# Editing a nanobody against an acyl carrier protein

The starting design is a 120-residue nanobody directed at an acyl carrier protein from Xanthomonadales. All structures here are computed, so read each effect on binding as a prediction, not a measurement.

Target: MIALQKAKKILSGSLFIPVEMIGDDASLQSIKELDSISFATIATELEDLLGKSIDPVDLISLHTVRDLAELIDRYQ

Starting nanobody: QVQLQESGGGLVQPGGSLRLSCAASGSISSIDLLGWYRQAPGKQREQVATILPFGMLLYADSVKGRFTISRDNAKNTVYLQMNSLKPEDTAVYYCNAATADPSKTITESWGQGTQVTVSS

Backbone model:
């Protein structure tokens, strides 16, 4: 799934963790590196990838890595 | 559910300042997102400033450096401090709250809006 690979790349770059450490269905809340700064970096990287602004409401539904991939698919 | 009431709008000259307030009441303990959108005549509603999980603040590019969103948890109120106002900031400003429940269902609440008019 190309969107899942893109999601993991964003998380890896934003959280400074290896892509291979990121499970397809991993809980975002279980990632210790996730805080207000890294969440902002993820949002910025998403907007750069998609070439458009993201409705903030879509960000509050992100619970897993797969949810992030599905968001990418919806915006493309 | 969640009720939102905006206040603080009005007429101001370019370069001026206004502070918008949004008081939240009802089922407020589960709110995941609080923020401001605006809609100018003939345009689509756009995001202005939002408080997100982890305390993240998100601003539209057009307002960065001029607008500041803040929250008073004791009063359940969110504020939008608008400085260096421009005619293009003229719009109805809407307060927005959203909740993501465990089933990932998103419930949004909107205020009735407060008019901000910036003209010389």
């Amino acid at each position: 799934m190309i969107a899942l690979q893109k999601a993991k790349k964003i998380l890896s770059g934003s959280l400074f963790i290896p892509v291979e450490m990121i499970g397809d269905d991993a809980s975002l809340q279980s990632i210790k590196e996730l805080d207000s700064i890294s969440f902002a970096t993820i949002a910025t990287e998403l907007e750069d990838l998609l070439g458009k602004s993201i409705d903030p409401v879509d960000l509050i539904s992100l619970h897993t890595v797969r949810d992030l991939a599905e968001l990418i698919d919806r915006y493309q | 559910q969640v009720q939102l009431q905006e206040s603080g709008g009005g007429l101001v000259q370019p370069g001026g300042s206004l502070r918008l307030s949004c008081a939240a009441s009802g089922s407020i303990s589960s709110i995941d997102l609080l923020g401001w959108y605006r809609q100018a005549p003939g345009k689509q509603r756009e995001q202005v400033a939002t408080i997100l999980p982890f305390g993240m603040l998100l601003y539209a590019d057009s307002v960065k450096g001029r607008f500041t969103i803040s929250r008073d948890n004791a009063k359940n109120t969110v504020y939008l401090q608008m400085n260096s106002l421009k005619p293009e900031d003229t719009a109805v400003y809407y307060c927005n709250a959203a909740t993501a429940d465990p089933s990932k269902t998103i419930t949004e609440s909107w205020g009735q809006g407060t008019q901000v008019t910036v003209s010389s």

Residues are numbered sequentially along each chain, without an antibody numbering scheme. The nanobody sits against the target's helical residues P56, V57 and I60, with L33 of CDR1 touching all of them. CDR2 extends over the target's F39 and the neighboring L34 and D35, while CDR3 reaches its H63 and D67. From the framework, Y37 hydrogen-bonds to the target's D55. Each variant edits the running best, which begins as this design.

1. Would you expect L52->P to loosen the nanobody's hold? Yes, the predicted hold loosens. L52 in CDR2 rests against the target's P56, and with proline the complex has no reliable pose. Proline shortens the side chain and constrains the backbone, either of which could disturb the fit.

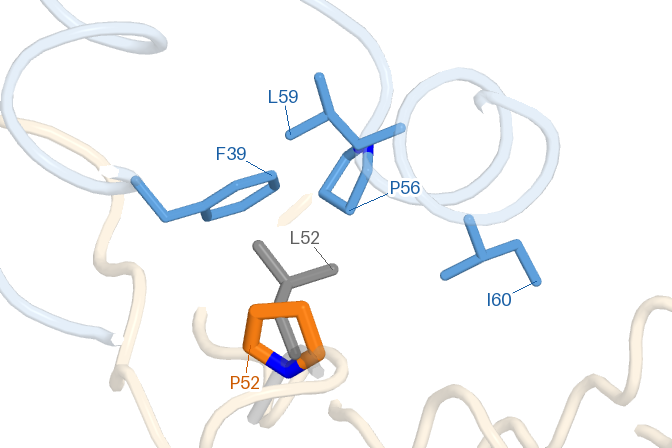
L52->P beside target F39, P56, L59 and I60, with the old side chain gray, the new one orange and target residues blue. Here and below, any dashes link polar atoms that lie close in one sampled model; only those that persist from model to model count as bonds in the text.

2. Is binding preserved in the L33->D variant? No, predicted binding is reduced. L33 covers the target's P56, V57 and I60, whereas the aspartate variant finds no convincing placement. Burying a charge against these nonpolar side chains is probably costly.

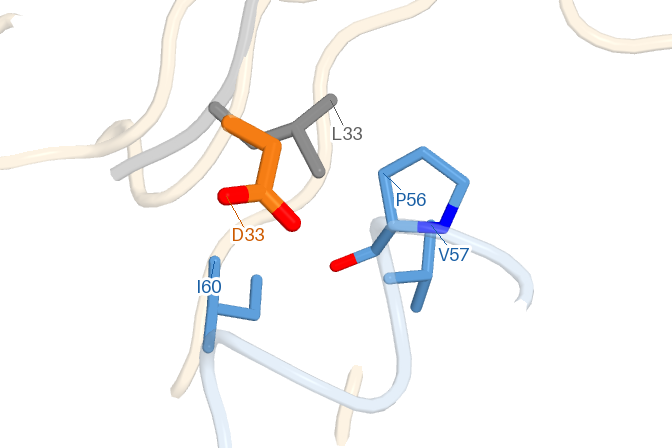
L33->D near target P56, V57 and I60, with the variant overlaid on the earlier pose.

3. What does L52->R do to target engagement? Engagement is predicted to weaken. Leucine's contact with the target's P56 gives way to an uncertain pose. A long, charged arginine seems poorly suited to this greasy surface.

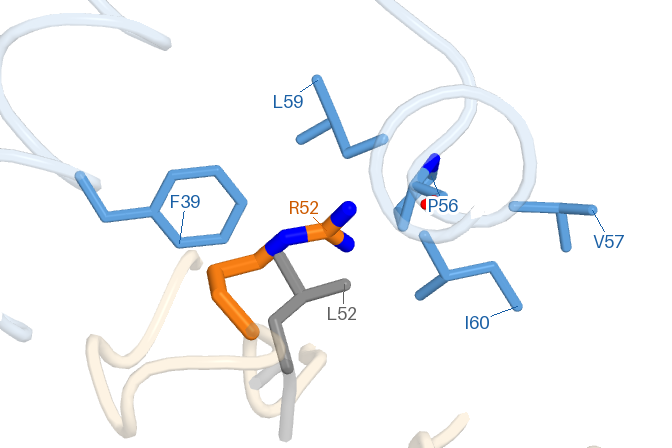
L52->R near target F39, P56, L59 and I60, with the variant overlaid on the earlier pose.

4. What's the binding outcome of T99->W? No meaningful shift is predicted. This CDR3 position only grazes the target's I60 with either residue, so the large ring adds little. Nanobody F54 and I106 lose touch with target S36 and S61 respectively, at no evident cost.

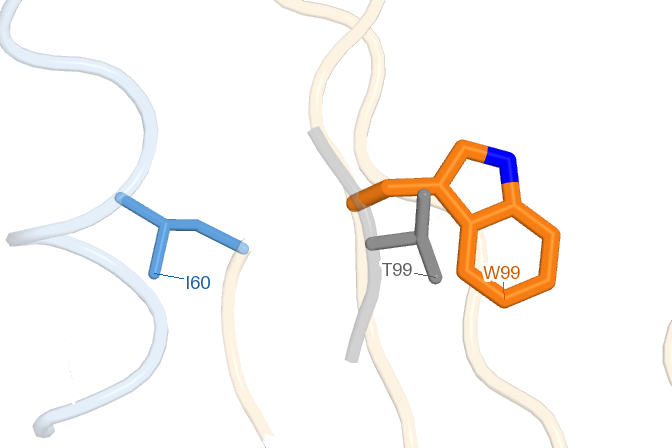
T99->W beside target I60.

5. Could D101->S boost binding? No, predicted binding stays level. D101 in CDR3 just brushes the target's H63, and serine makes no lasting contact. The aspartate apparently contributes little.

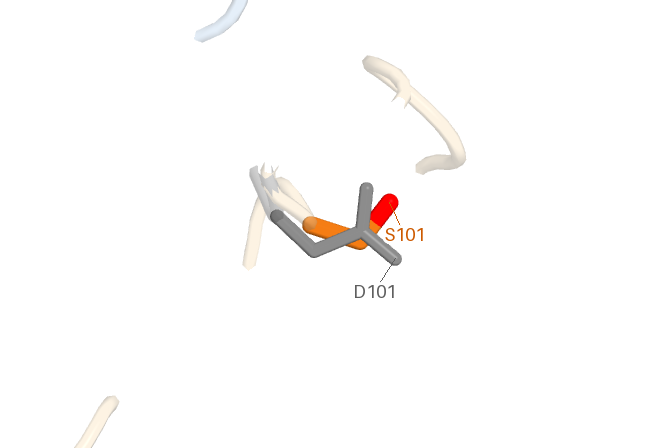
D101->S, with no target residue close enough to draw.

6. Does I106->L weaken binding? No, modeled binding looks unaffected. In CDR3, isoleucine touches the target's V57, I60 and S61, while leucine keeps only V57. Elsewhere, nanobody L52 gains target F39 and nanobody D32 loses target I60, so the changes may offset each other.

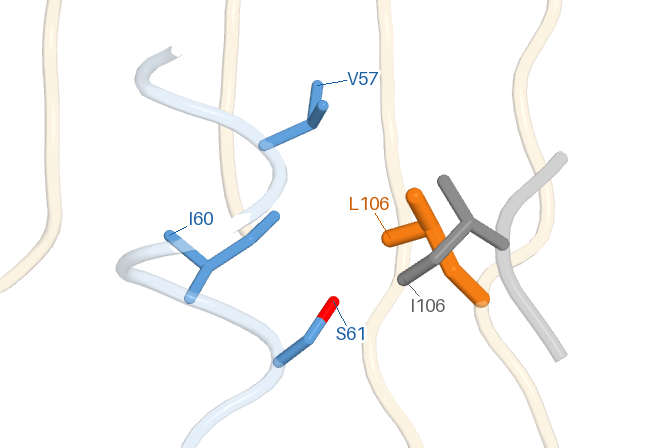
I106->L beside target V57, I60 and S61.

7. Would you expect L52->Y to loosen the hold on the target? Yes, the prediction is a looser hold. Leucine lies against the target's P56, but with tyrosine no clear pose emerges. Alongside proline and arginine, this suggests a space that is selective about shape as well as polarity.

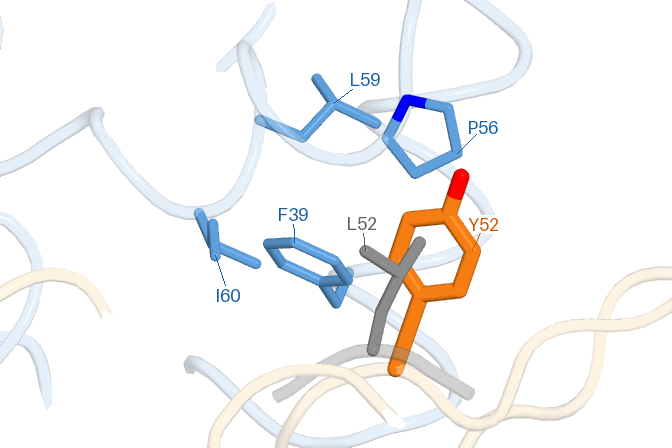
L52->Y beside target F39, P56, L59 and I60.

8. Is binding preserved with D32->M? No, it is predicted to drop. D32 in CDR1 leans on the target's I60, and the methionine variant cannot be placed reliably. A nonpolar residue would seem a natural neighbor for isoleucine, so the contacts leave this result unexplained.

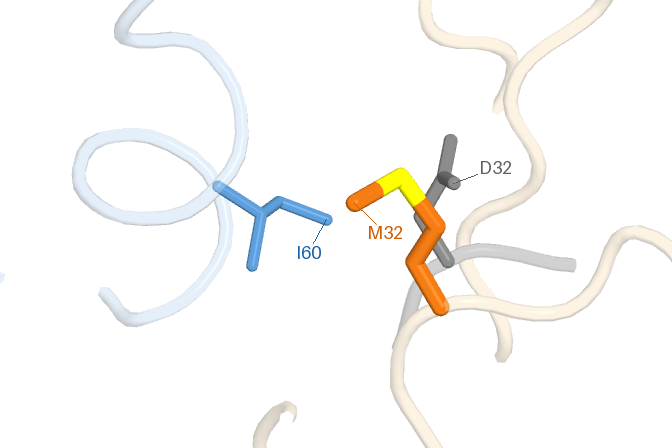
D32->M beside target I60.

9. What follows for target engagement from L33->V? Weaker engagement is predicted, and the pose becomes uncertain. Valine is nonpolar like leucine, but it is shorter and branches nearer the backbone. It may be unable to span the target's P56, V57 and I60 as leucine does.

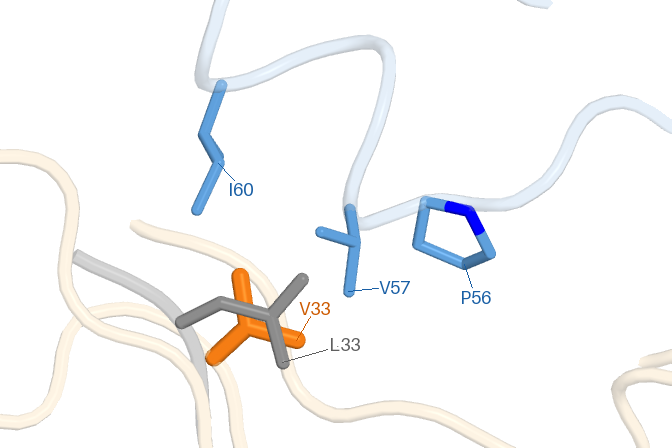
L33->V beside target P56, V57 and I60.

10. How does binding fare with K104->L? The prediction is a reduction. K104 in CDR3 lies against the target's H63 and forms a salt bridge with its D67. Leucine cannot pair with that charge, which may be why this variant lacks a dependable pose.

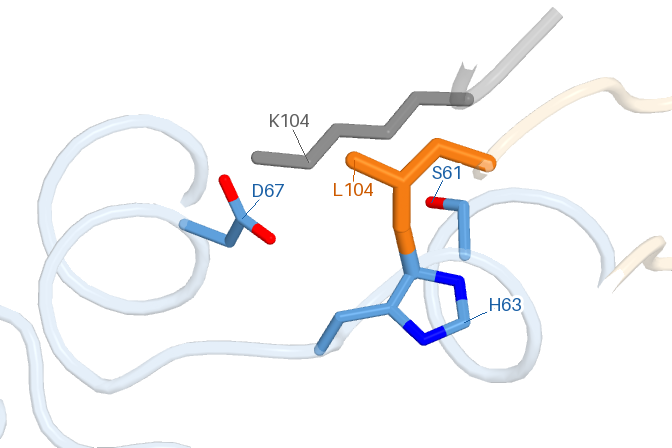
K104->L beside target S61, H63 and D67.

11. Could A98->V strengthen binding? No, predicted binding falls. A98 in CDR3 only skims the target's I60, yet valine leaves the complex without a clear arrangement. So faint a contact explains little, though the added bulk might crowd the loop.

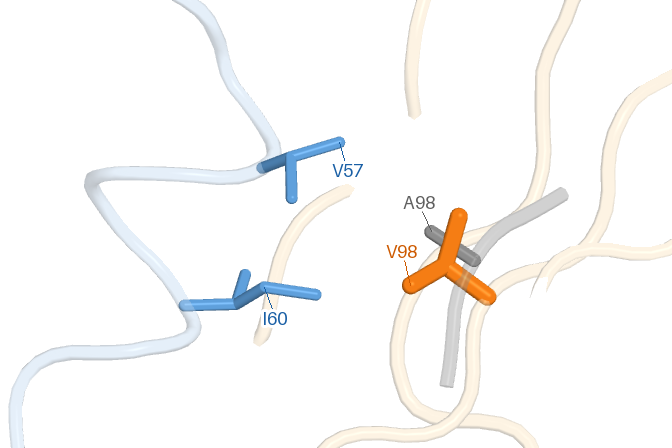
A98->V beside target V57 and I60.

12. Does M56->A weaken binding? No, it greatly strengthens predicted binding, and this variant becomes the running best. Methionine in CDR2 touches the target's F39 and A40, and alanine keeps both while adding S36. The smaller side chain plausibly lets the loop settle closer to the helix. Nanobody L52 also gains target F39 as P53 loses it, and CDR3 contacts shift around target S61 and D67.

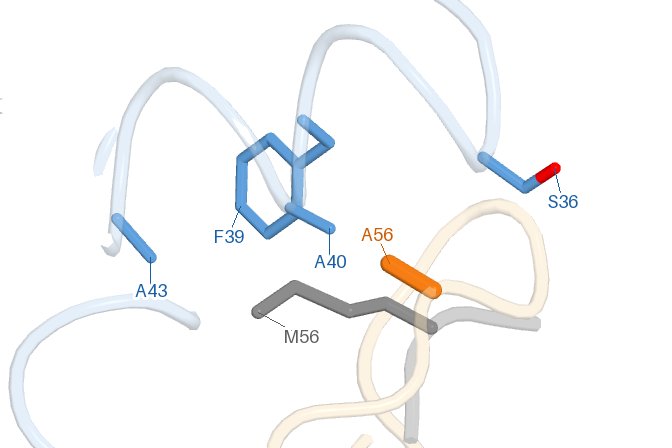
M56->A beside target S36, F39, A40 and A43.

13. Would you expect L57->D to loosen the nanobody's grip? Yes, the modeled grip loosens. L57 in CDR2 has only a glancing contact with the target's A40, and aspartate has no steady partner. That small loss hardly explains the result, though a new negative charge may be unwelcome near an acidic target.

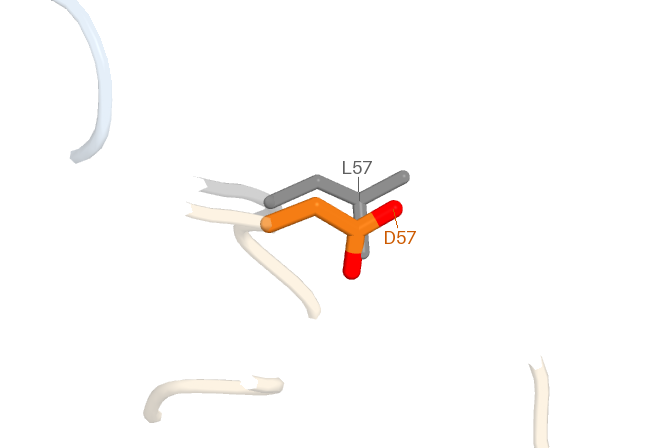
L57->D, with no target residue close enough to draw.

14. Is binding preserved in the L52->I variant? It is predicted to be preserved and improved, so the edit is carried forward. By now L52 touches the target's F39, P56 and L59, and isoleucine keeps F39 and L59. Around it, nanobody P53 regains target F39, L58 reaches target A40, and F54 forms a backbone-to-backbone hydrogen bond with target S36. Unlike the earlier replacements, isoleucine retains leucine's size and nonpolar character, and its different branching may seat CDR2 better.

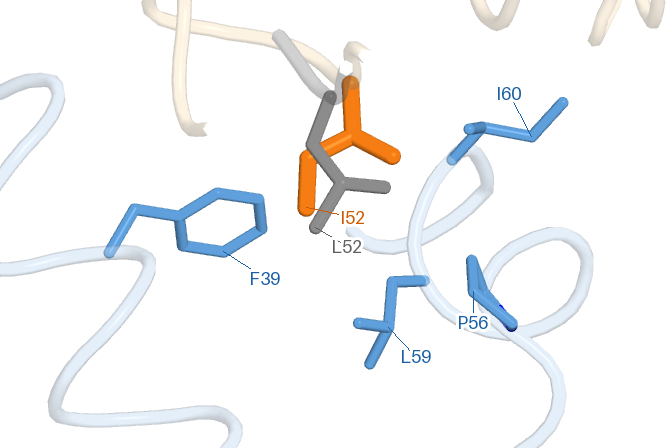
L52->I beside target F39, P56, L59 and I60.

15. What is the consequence of P53->M for engagement? Stronger engagement is predicted, giving a new running best. Proline in CDR2 touches the target's F39 and I60, and methionine extends this to L59 and L62. Its long, flexible side chain seems to fill more of the hydrophobic surface. Nanobody I52 also picks up target I60, while A100 loses target S61.

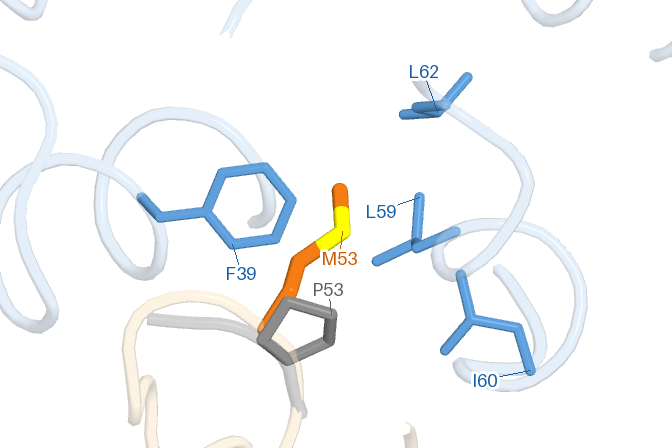
P53->M beside target F39, L59, I60 and L62.

16. What's the outcome of F54->P together with A100->L? A large reduction in predicted binding. F54 in CDR2 contacts the target's L28, Q29, L34, D35 and F39 and hydrogen-bonds to the S36 backbone, while proline merely grazes S36. In CDR3, leucine keeps alanine's contact with target I60 and adds S61, but nanobody K104 loses target S61 and its salt bridge to D67. Losing the aromatic ring and hydrogen bond looks the likelier cause, though neither edit is tested alone.

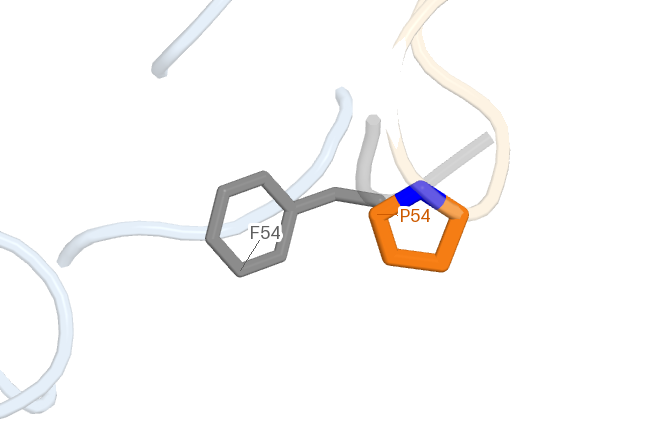
F54->P, with the old binder overlaid on the new pose and no target residue close enough to draw.

17. Could A56->F boost binding? No, predicted binding falls sharply. Alanine sits against the target's S36, F39 and A40, but phenylalanine reaches only F39. Nanobody F54 loses target L28 and its hydrogen bond to S36, and nanobody L58 loses target A40. As with methionine, bulk here appears to hold CDR2 away from the helix.

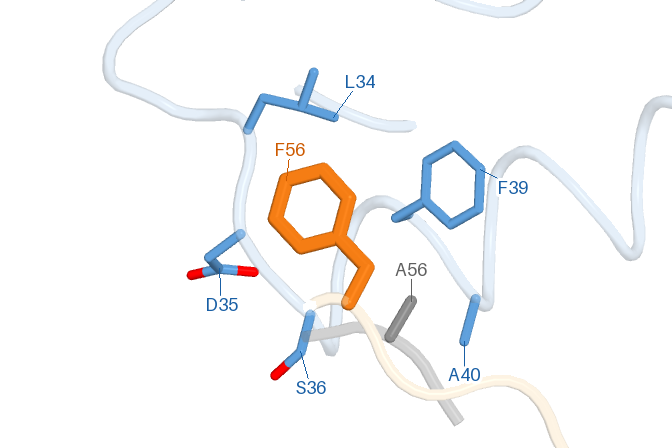
A56->F beside target L34, D35, S36, F39 and A40.

18. Do A100->E and E108->R together weaken binding? No, they strengthen it in the prediction, and both join the running best. Glutamate at 100 trades alanine's contact with target I60 for hydrogen bonds to the target's loop residues S61 and H63. At 108, also in CDR3, glutamate barely reaches target V57, whereas arginine lies against it and forms a salt bridge with target D55. These pairings seem to outweigh nanobody K104 losing target S61 and its bridge to D67, but the credit cannot be divided between the edits.

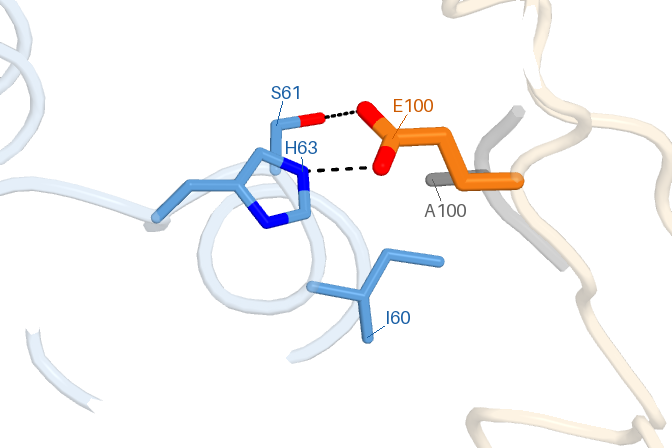
A100->E beside target I60, S61 and H63.

19. Would you expect L33->I to loosen the hold? Yes, the predicted hold is far looser. Isoleucine keeps leucine's contacts with the target's P56 and I60 but misses V57. Nanobody I52 loses target L59 and I60, and E100 gives up packing against target H63 while gaining I60. As with valine, branching near the backbone seems to fit this position poorly.

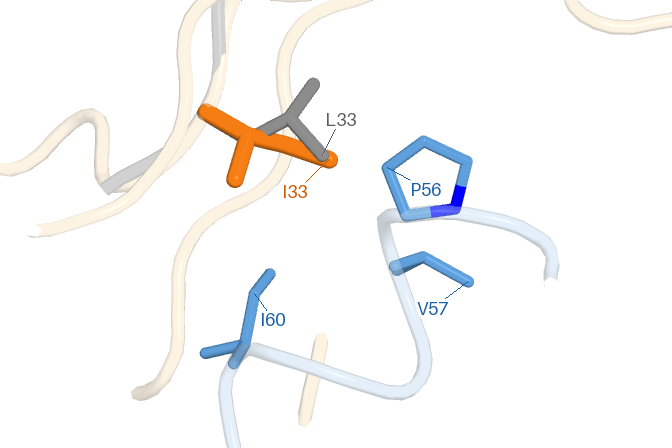
L33->I beside target P56, V57 and I60.

The best design overall is variant 18, which carries L52->I, P53->M, M56->A, A100->E and E108->R. Its modeled interface is confident, and its predicted binding is far better than the starting design's.

Final nanobody: QVQLQESGGGLVQPGGSLRLSCAASGSISSIDLLGWYRQAPGKQREQVATIIMFGALLYADSVKGRFTISRDNAKNTVYLQMNSLKPEDTAVYYCNAATEDPSKTITRSWGQGTQVTVSS

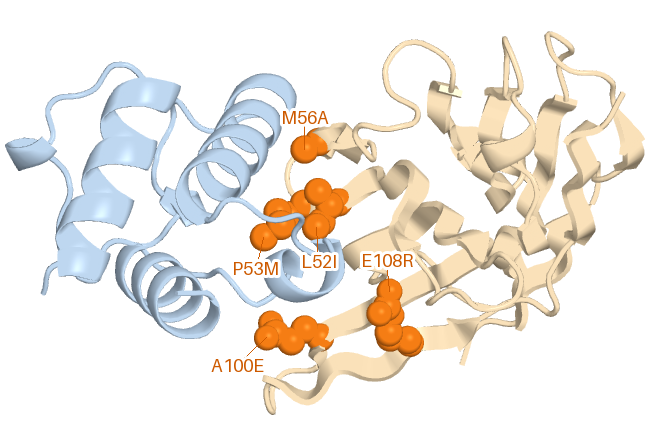
The final complex, with the target pale blue, the nanobody pale orange and side chains that differ from the start as orange spheres.

The predictions favor well-fitted nonpolar side chains over the target's F39, P56, V57, L59 and I60. On the nanobody, that means leucine at 33, isoleucine at 52 and methionine at 53. Shape matters, since the same leucine-to-isoleucine edit helps at 52 and hurts at 33. Beside the target's S36 and A40, a small alanine at 56 is favored, apparently letting nanobody F54 make its backbone hydrogen bond while its ring packs nearby.

At the rim, the predictions favor polar partners: nanobody E100 for target S61 and H63 and nanobody R108 for target D55, tested only as a pair. They disfavor charge at nanobody positions 33, 52 and 57, bulk at 56, and proline or tyrosine at 52. D32, A98 and K104 also fare better than the replacements tried, while the edits at 99, 101 and 106 make little predicted difference.